The starting design is a 93-residue minibinder that lays its second helix across the strands and neighbouring loops of its target, the membrane-bound inhibitor of C-type lysozyme from Devosia. All structures and binding outcomes here are computational predictions, not experimental measurements.

Target sequence: MNARFAGPALLAFCLAPCAAFADSGQVELTTAGEFQQTKVTYDCGDNGSLDVSYVNADPNFLAVVPVSGETQPLVFASVLSGSGVRYAAGKYVWWSTGNTANLYDTTQDDNAPALLSCTQK

Starting binder: SLARMSPEQRAIVAKVEAKAARGEELTPLELVKIQLAFARENAENLAKQPPVEVRRIPADAIEPGYELVSVRFADGSVGFLLQPTEEARRAAQ

Folding the sequences together gives this model.
């Protein structure tokens, strides 16, 4: 009786309520050039492994970076720089040069170390 | 526009000069903050005029083969740029 009480089936429509699948909005990027999306895995030492997704959709260049304390990866946008590639999201800067990349919090004291110091695997 | 430096920008320049006089290097975070504070001026001036004076600024944690320079433009405006060292340019030839 209870087993066939179709608990799973009844729970199935119960599940639907957690349509906490409240998907947020989406943004479409267009480019006259080639669209590229590349995932890079970094070794951040004691902070472990970090997956960063780079989106190249000229003229838009983005880095999607997981940041500790944030519930979702932050979308960083490229900023003008003389060398390497700097990306900014609020107070954070992701600075990628060659095979290395560092995360900085610009509200910290000038002597504070990078939040992350990473090397591409 | 080549507006006068903001109070924040002037404080940064003063700090850079003071550290240089003491033979001290900028920290990585100081380097990041300088680049952010001068990003607009760097872009605008480089697009329209070459630097007339370039000076190396000691800075920590710069990627090997790069150096920080302060630059002055003909109209007296100032920028801070990362550029390849002479050694790095030769090695890339």
């Amino acid at each position: 009786m209870n087993a066939r009480f179709a608990g799973p089936a009844l729970l199935a429509f119960c599940l639907a309520p957690c349509a906490a699948f409240a998907d947020s909005g989406q943004v479409e990027l267009t480019t006259a050039g080639e669209f590229q999306q590349t995932k890079v895995t970094y070794d951040c030492g004691d902070n472990g492994s970090l997956d960063v997704s780079y989106v190249n959709a000229d003229p838009n260049f983005l880095a999607v970076v997981p940041v500790s304390g944030e519930t979702q990866p932050l979308v960083f946008a490229s900023v003008l720089s003389g060398s390497g590639v700097r990306y900014a999201a609020g107070k954070y800067v992701w600075w990628s040069t060659g095979n290395t990349a560092n995360l900085y919090d610009t509200t910290q004291d000038d002597n504070a170390p990078a939040l992350l110091s990473c090397t591409q695997k | 526009s080549l507006a006068r430096m903001s109070p924040e920008q002037r404080a940064i320049v003063a700090k850079v000069e003071a550290k240089a006089a003491r033979g001290e290097e900028l920290t990585p975070l100081e380097l990041v903050k300088i680049q952010l504070a001068f990003a607009r001026e760097n872009a605008e001036n480089l697009a329209k005029q070459p630097p007339v004076e370039v000076r190396r600024i000691p800075a920590d944690a710069i990627e090997p083969g790069y150096e920080l320079v302060s630059v002055r433009f003909a109209d007296g405006s100032v920028g801070f740029l990362l550029q390849p060292t002479e050694e790095a340019r030769r090695a890339a030839q």

Along the binder's second helix, Pro28, Leu29, Leu31, Val32 and Leu36 cover a hydrophobic patch formed by the target's Val93, Trp95 and Tyr104. Binder Lys15, Glu30 and Lys33 gather around target Asp110, in a loop, while binder Glu63, Tyr66 and Leu82 touch target Thr97, Ser83 and Trp95, respectively. Each mutant is built on the best design so far, the incumbent, and compared with it.

## Tyrosine at 63

What does p.Glu63Tyr do in a binder loop? It is expected to hurt. Glutamate rests against target Thr97, whereas the tyrosine mutant cannot be placed reliably on the target. The ring may be too bulky, but there are no dependable contacts to confirm this.

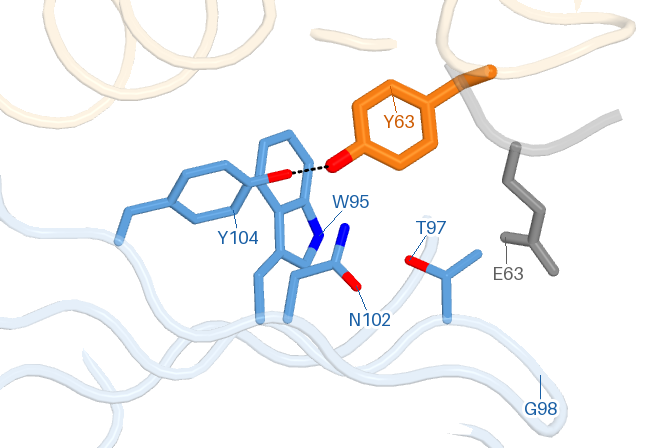
The p.Glu63Tyr swap, with the old side chain gray, the new one orange, and target residues including Trp95 and Thr97 blue. In every panel, a dashed line is a polar contact in that particular model; some don't hold up in repeat predictions, and the text doesn't count them.

## Phenylalanine at 28

How does p.Pro28Phe fare near the start of the second helix? This swap is predicted to hurt. Proline lies against target Tyr104, and with phenylalanine the binding arrangement becomes uncertain. Perhaps this edge of the patch has room only for a compact residue.

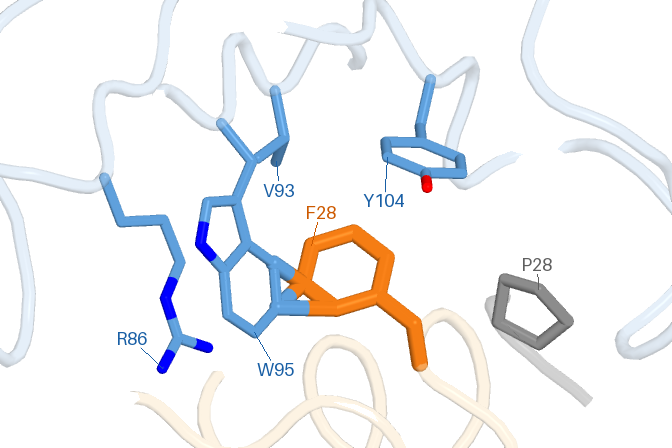
The p.Pro28Phe swap beside target Trp95 and Tyr104.

## Aspartate at 63

Does shortening an acid with p.Glu63Asp matter? Little change in binding is expected, so the incumbent stays. Aspartate keeps the contact with target Thr97 and adds a hydrogen bond to Trp95, a reminder that a new bond need not bring a net gain.

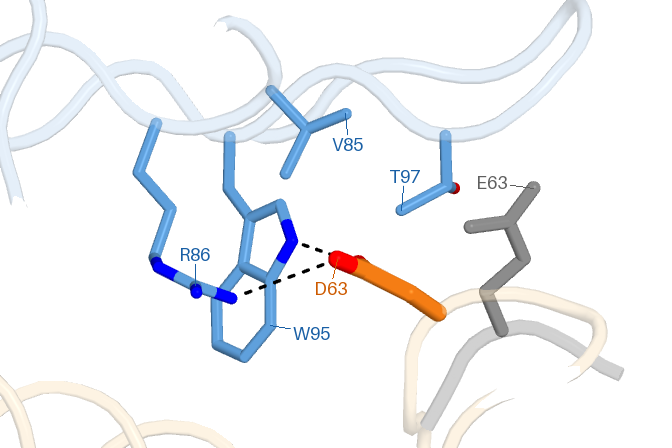
The p.Glu63Asp swap near target Trp95 and Thr97, with the old binder laid onto the new pose.

## Aromatics at 28 and 30

What comes of p.Pro28Phe + p.Glu30Tyr, both in the second helix? Together they are expected to hurt. Tyrosine removes a negative charge from beside target Asp110, but the proline against target Tyr104 goes too, and no trustworthy pose emerges. Since Phe28 is unfavorable alone, Tyr30 cannot be judged from this pair.

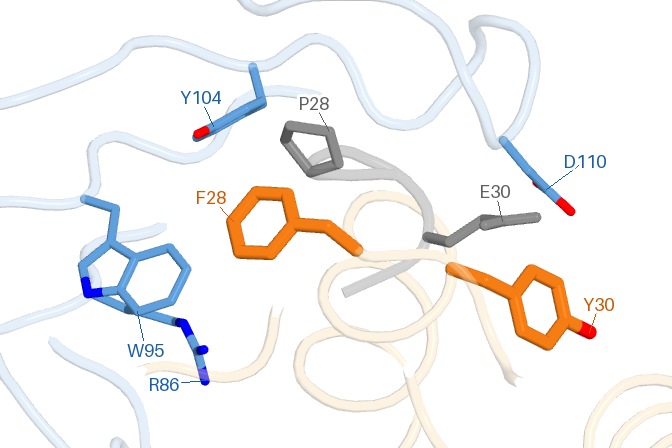
The p.Pro28Phe + p.Glu30Tyr swaps with target Trp95, Tyr104 and Asp110.

## Glutamate at 82

What if p.Leu82Glu puts a charge on the binder's third strand? The swap is expected to help, and this mutant becomes the incumbent. Leucine leans on target Trp95; glutamate instead forms a salt bridge with target Arg86, touches Gly82, and hydrogen-bonds to the backbone and side chain of Ser83. These polar partners probably reward an acid. Elsewhere, binder Ala61 settles against Trp95 and binder Glu63 loosens from Thr97.

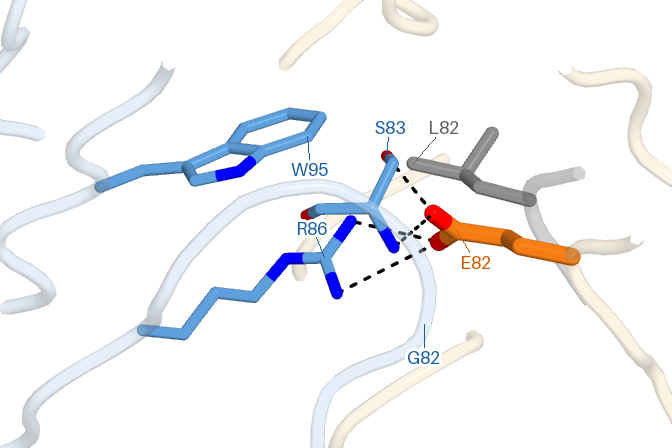
The p.Leu82Glu swap among target Gly82, Ser83, Arg86 and Trp95.

## Histidine at 33

How does the second helix respond to p.Lys33His? The change is predicted to hurt. Lysine hydrogen-bonds to the target backbone at Thr106 and Gln108 and pairs with the charge of Asp110. Histidine, shorter and mostly neutral, probably cannot do the same, and the mutant has no reliable placement.

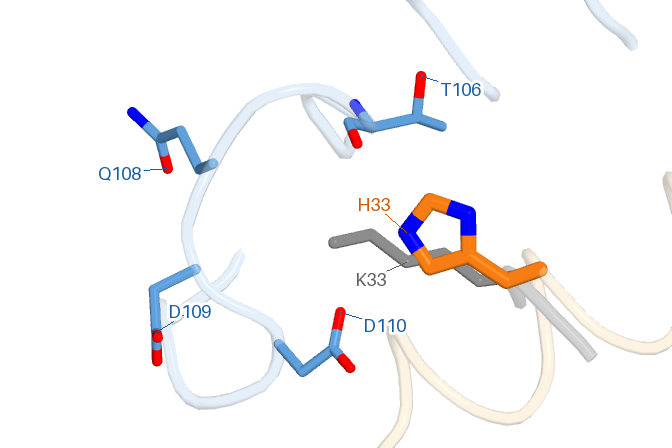
The p.Lys33His swap near target Thr106, Gln108 and Asp110.

## Phenylalanine at 31

What does a larger hydrophobic residue, p.Leu31Phe, bring to the same helix? It is expected to hurt. Both side chains lie against target Trp95. Binder Glu82 gains a hydrogen bond to the target's Gly82 backbone, while binder Leu29 loses touch with target Thr106. These shifts do not clearly explain the result.

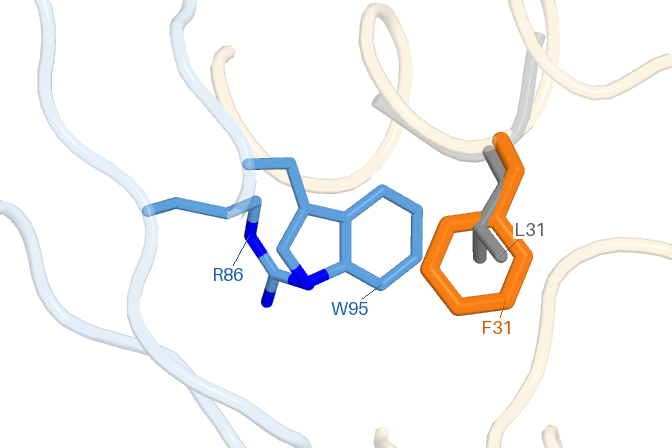
The p.Leu31Phe swap beside target Arg86 and Trp95.

## Glutamate at 33

What follows from reversing a charge with p.Lys33Glu? This is expected to hurt badly. An acid replaces the lysine that bridges to target Asp110, and the model no longer settles on a convincing complex. Repulsion from that loop, which also carries Asp109, is a likely cause.

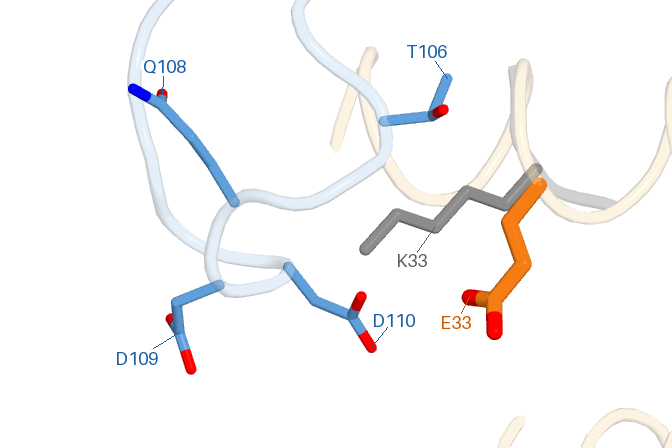
The p.Lys33Glu swap near target Asp109 and Asp110, with the mutant laid onto the earlier design's pose.

## Lysine at 9, glutamine at 39

How does p.Gln9Lys + p.Ala39Gln, in the first and second helices, turn out? The pair is predicted to help, and both swaps carry forward. Binder position 9 has no lasting target contact before or after. Ala39 only grazes target Leu80, whereas glutamine nestles against Val79 and Leu80 and hydrogen-bonds to the Leu80 backbone. Binder Leu29 meanwhile lets go of target Thr106. Glutamine's reach offers a plausible explanation, but this mutant cannot separate the two swaps.

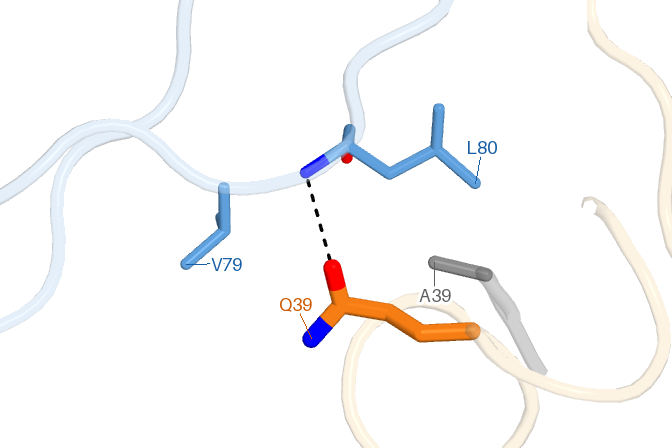
The p.Ala39Gln swap beside target Val79 and Leu80.

## Aspartate at 63, revisited

What does p.Glu63Asp do in this newer background? Predicted binding stays about the same, and the swap is not kept. Glutamate now only brushes target Ser83, Gly84 and Thr97. Aspartate rests on Thr97 and makes a backbone hydrogen bond with Ser83, and binder Leu29 regains target Thr106, all without evident benefit.

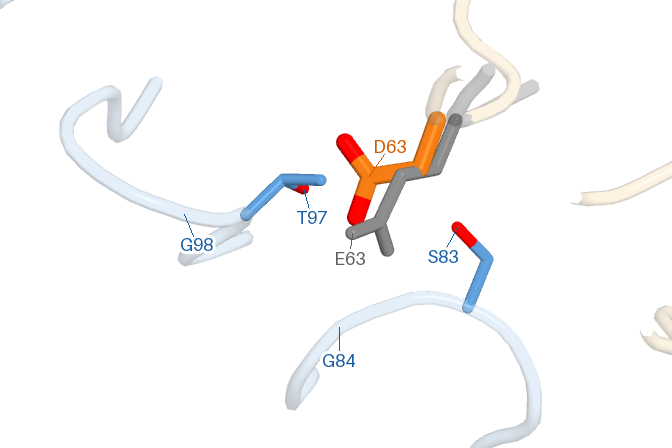
The p.Glu63Asp swap with target Ser83, Gly84 and Thr97.

## Leucine at 82

What happens when p.Glu82Leu restores the original strand residue? Going back is expected to hurt. Leucine touches target Gly82 and Ser83 but cannot supply the Ser83 hydrogen bonds or the Arg86 salt bridge, and binder Ala61 leaves target Trp95. Simply filling this space appears insufficient.

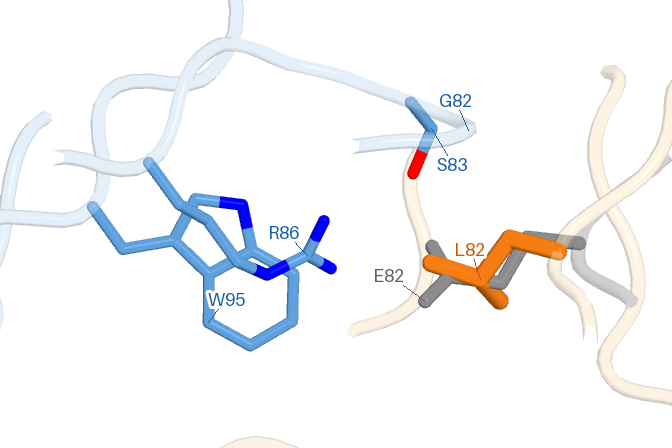
The p.Glu82Leu swap among target Gly82, Ser83 and Arg86.

## Arginine at 30

How does the charge reversal p.Glu30Arg play out in the second helix? It is expected to help, giving a new incumbent. Glutamate holds its negative charge close to target Asp110; arginine keeps the contact and forms a salt bridge. Binder Lys15 loses its own bridge to Asp110, but turning repulsion into attraction seems to outweigh that.

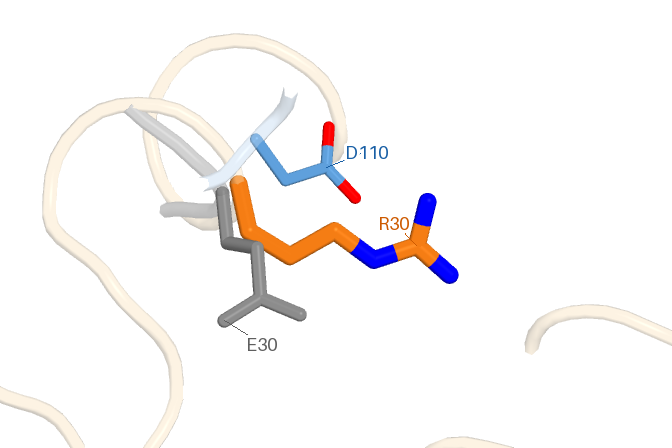
The p.Glu30Arg swap beside target Asp110.

## Lysine at 25

What about p.Glu25Lys, in the loop before the second helix? This swap is predicted to help and joins the incumbent. Neither residue stays in touch with the target, so contacts do not explain the gain. Longer-range attraction to the acidic target is one possibility.

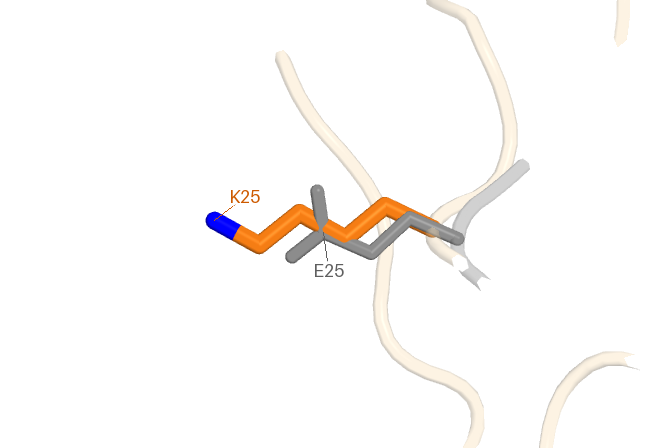
The p.Glu25Lys swap, with no target residue close enough to draw.

## Isoleucine at 29, threonine at 33

What do two beta-branched residues, p.Leu29Ile + p.Lys33Thr, do in the second helix? They are expected to hurt greatly. Isoleucine keeps target Tyr104 and Asp110 but trades Gln108 for Ala112. Threonine scarcely reaches target Thr106 and lacks lysine's bonds to Gln108 and Asp110. Binder Gln39 also loses its hydrogen bond to target Leu80. Losing lysine fits the earlier results at 33, though either swap could contribute.

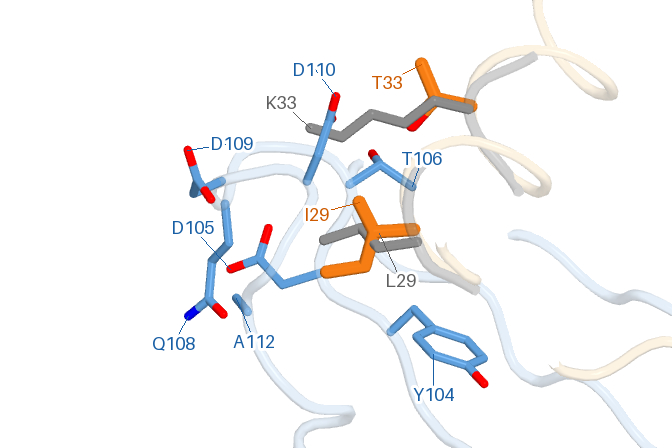
The p.Leu29Ile + p.Lys33Thr swaps with target Tyr104, Thr106, Gln108, Asp110 and Ala112.

## Methionine at 39

Further along that helix, what is the effect of p.Gln39Met? The prediction is that it hurts. Methionine lies against target Val79 and Leu80 but cannot make glutamine's hydrogen bond to the Leu80 backbone. This suggests that the amide matters, even beside hydrophobic neighbours.

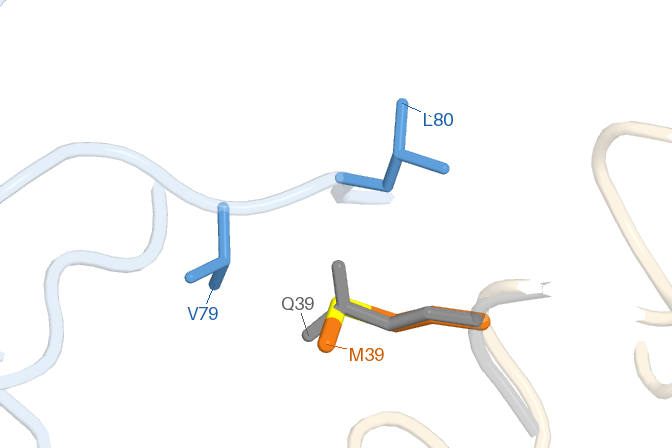
The p.Gln39Met swap beside target Val79 and Leu80.

## Phenylalanine at 82

How does the third strand take p.Glu82Phe? The swap is expected to hurt severely. The ring touches target Gly82, Ser83 and Arg86, but glutamate's hydrogen bond and salt bridge are gone. Binder Tyr66 also parts from Ser83, and binder Gln39 loses its bond to target Leu80, so added bulk may disturb the wider interface.

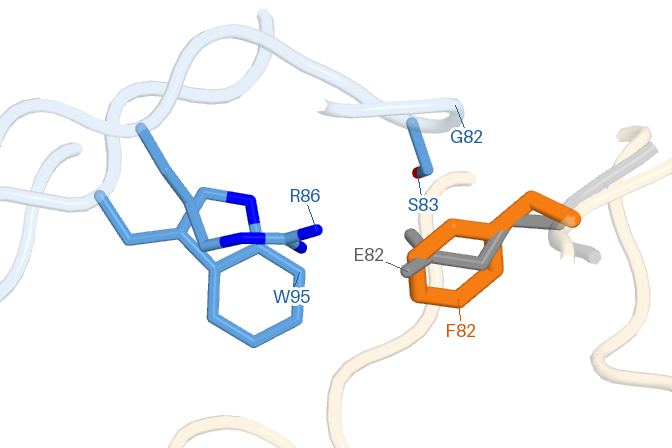
The p.Glu82Phe swap among target Gly82, Ser83 and Arg86.

## What this target wants

The best design carries p.Gln9Lys + p.Glu25Lys + p.Glu30Arg + p.Ala39Gln + p.Leu82Glu. Its interface is confidently modelled, and it is predicted to bind far better than the start.

Final binder: SLARMSPEKRAIVAKVEAKAARGEKLTPLRLVKIQLAFQRENAENLAKQPPVEVRRIPADAIEPGYELVSVRFADGSVGFLEQPTEEARRAAQ

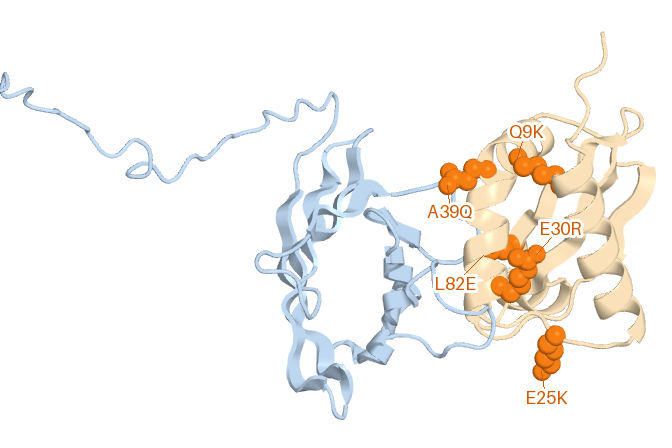
The final complex, with the target pale blue, the binder pale orange, and side chains that differ from the start as orange spheres.

The predictions favor a helix that covers the target's Val93, Trp95 and Tyr104 with modest hydrophobic side chains, here Pro28, Leu29, Leu31 and Val32. Around that core, they favor matched polar groups: long, positive Arg30 and Lys33 facing target Asp110, the Gln39 amide reaching the target's Leu80 backbone, and acidic Glu82 meeting target Ser83 and Arg86. Lysine is also preferred to glutamate at binder position 25, outside the contact surface, while either acid serves at 63.

They disfavor aromatic rings at binder positions 28, 31, 63 and 82, shorter or acidic replacements for Lys33, and hydrophobic swaps at 39 or 82 that keep contact but give up polar bonds.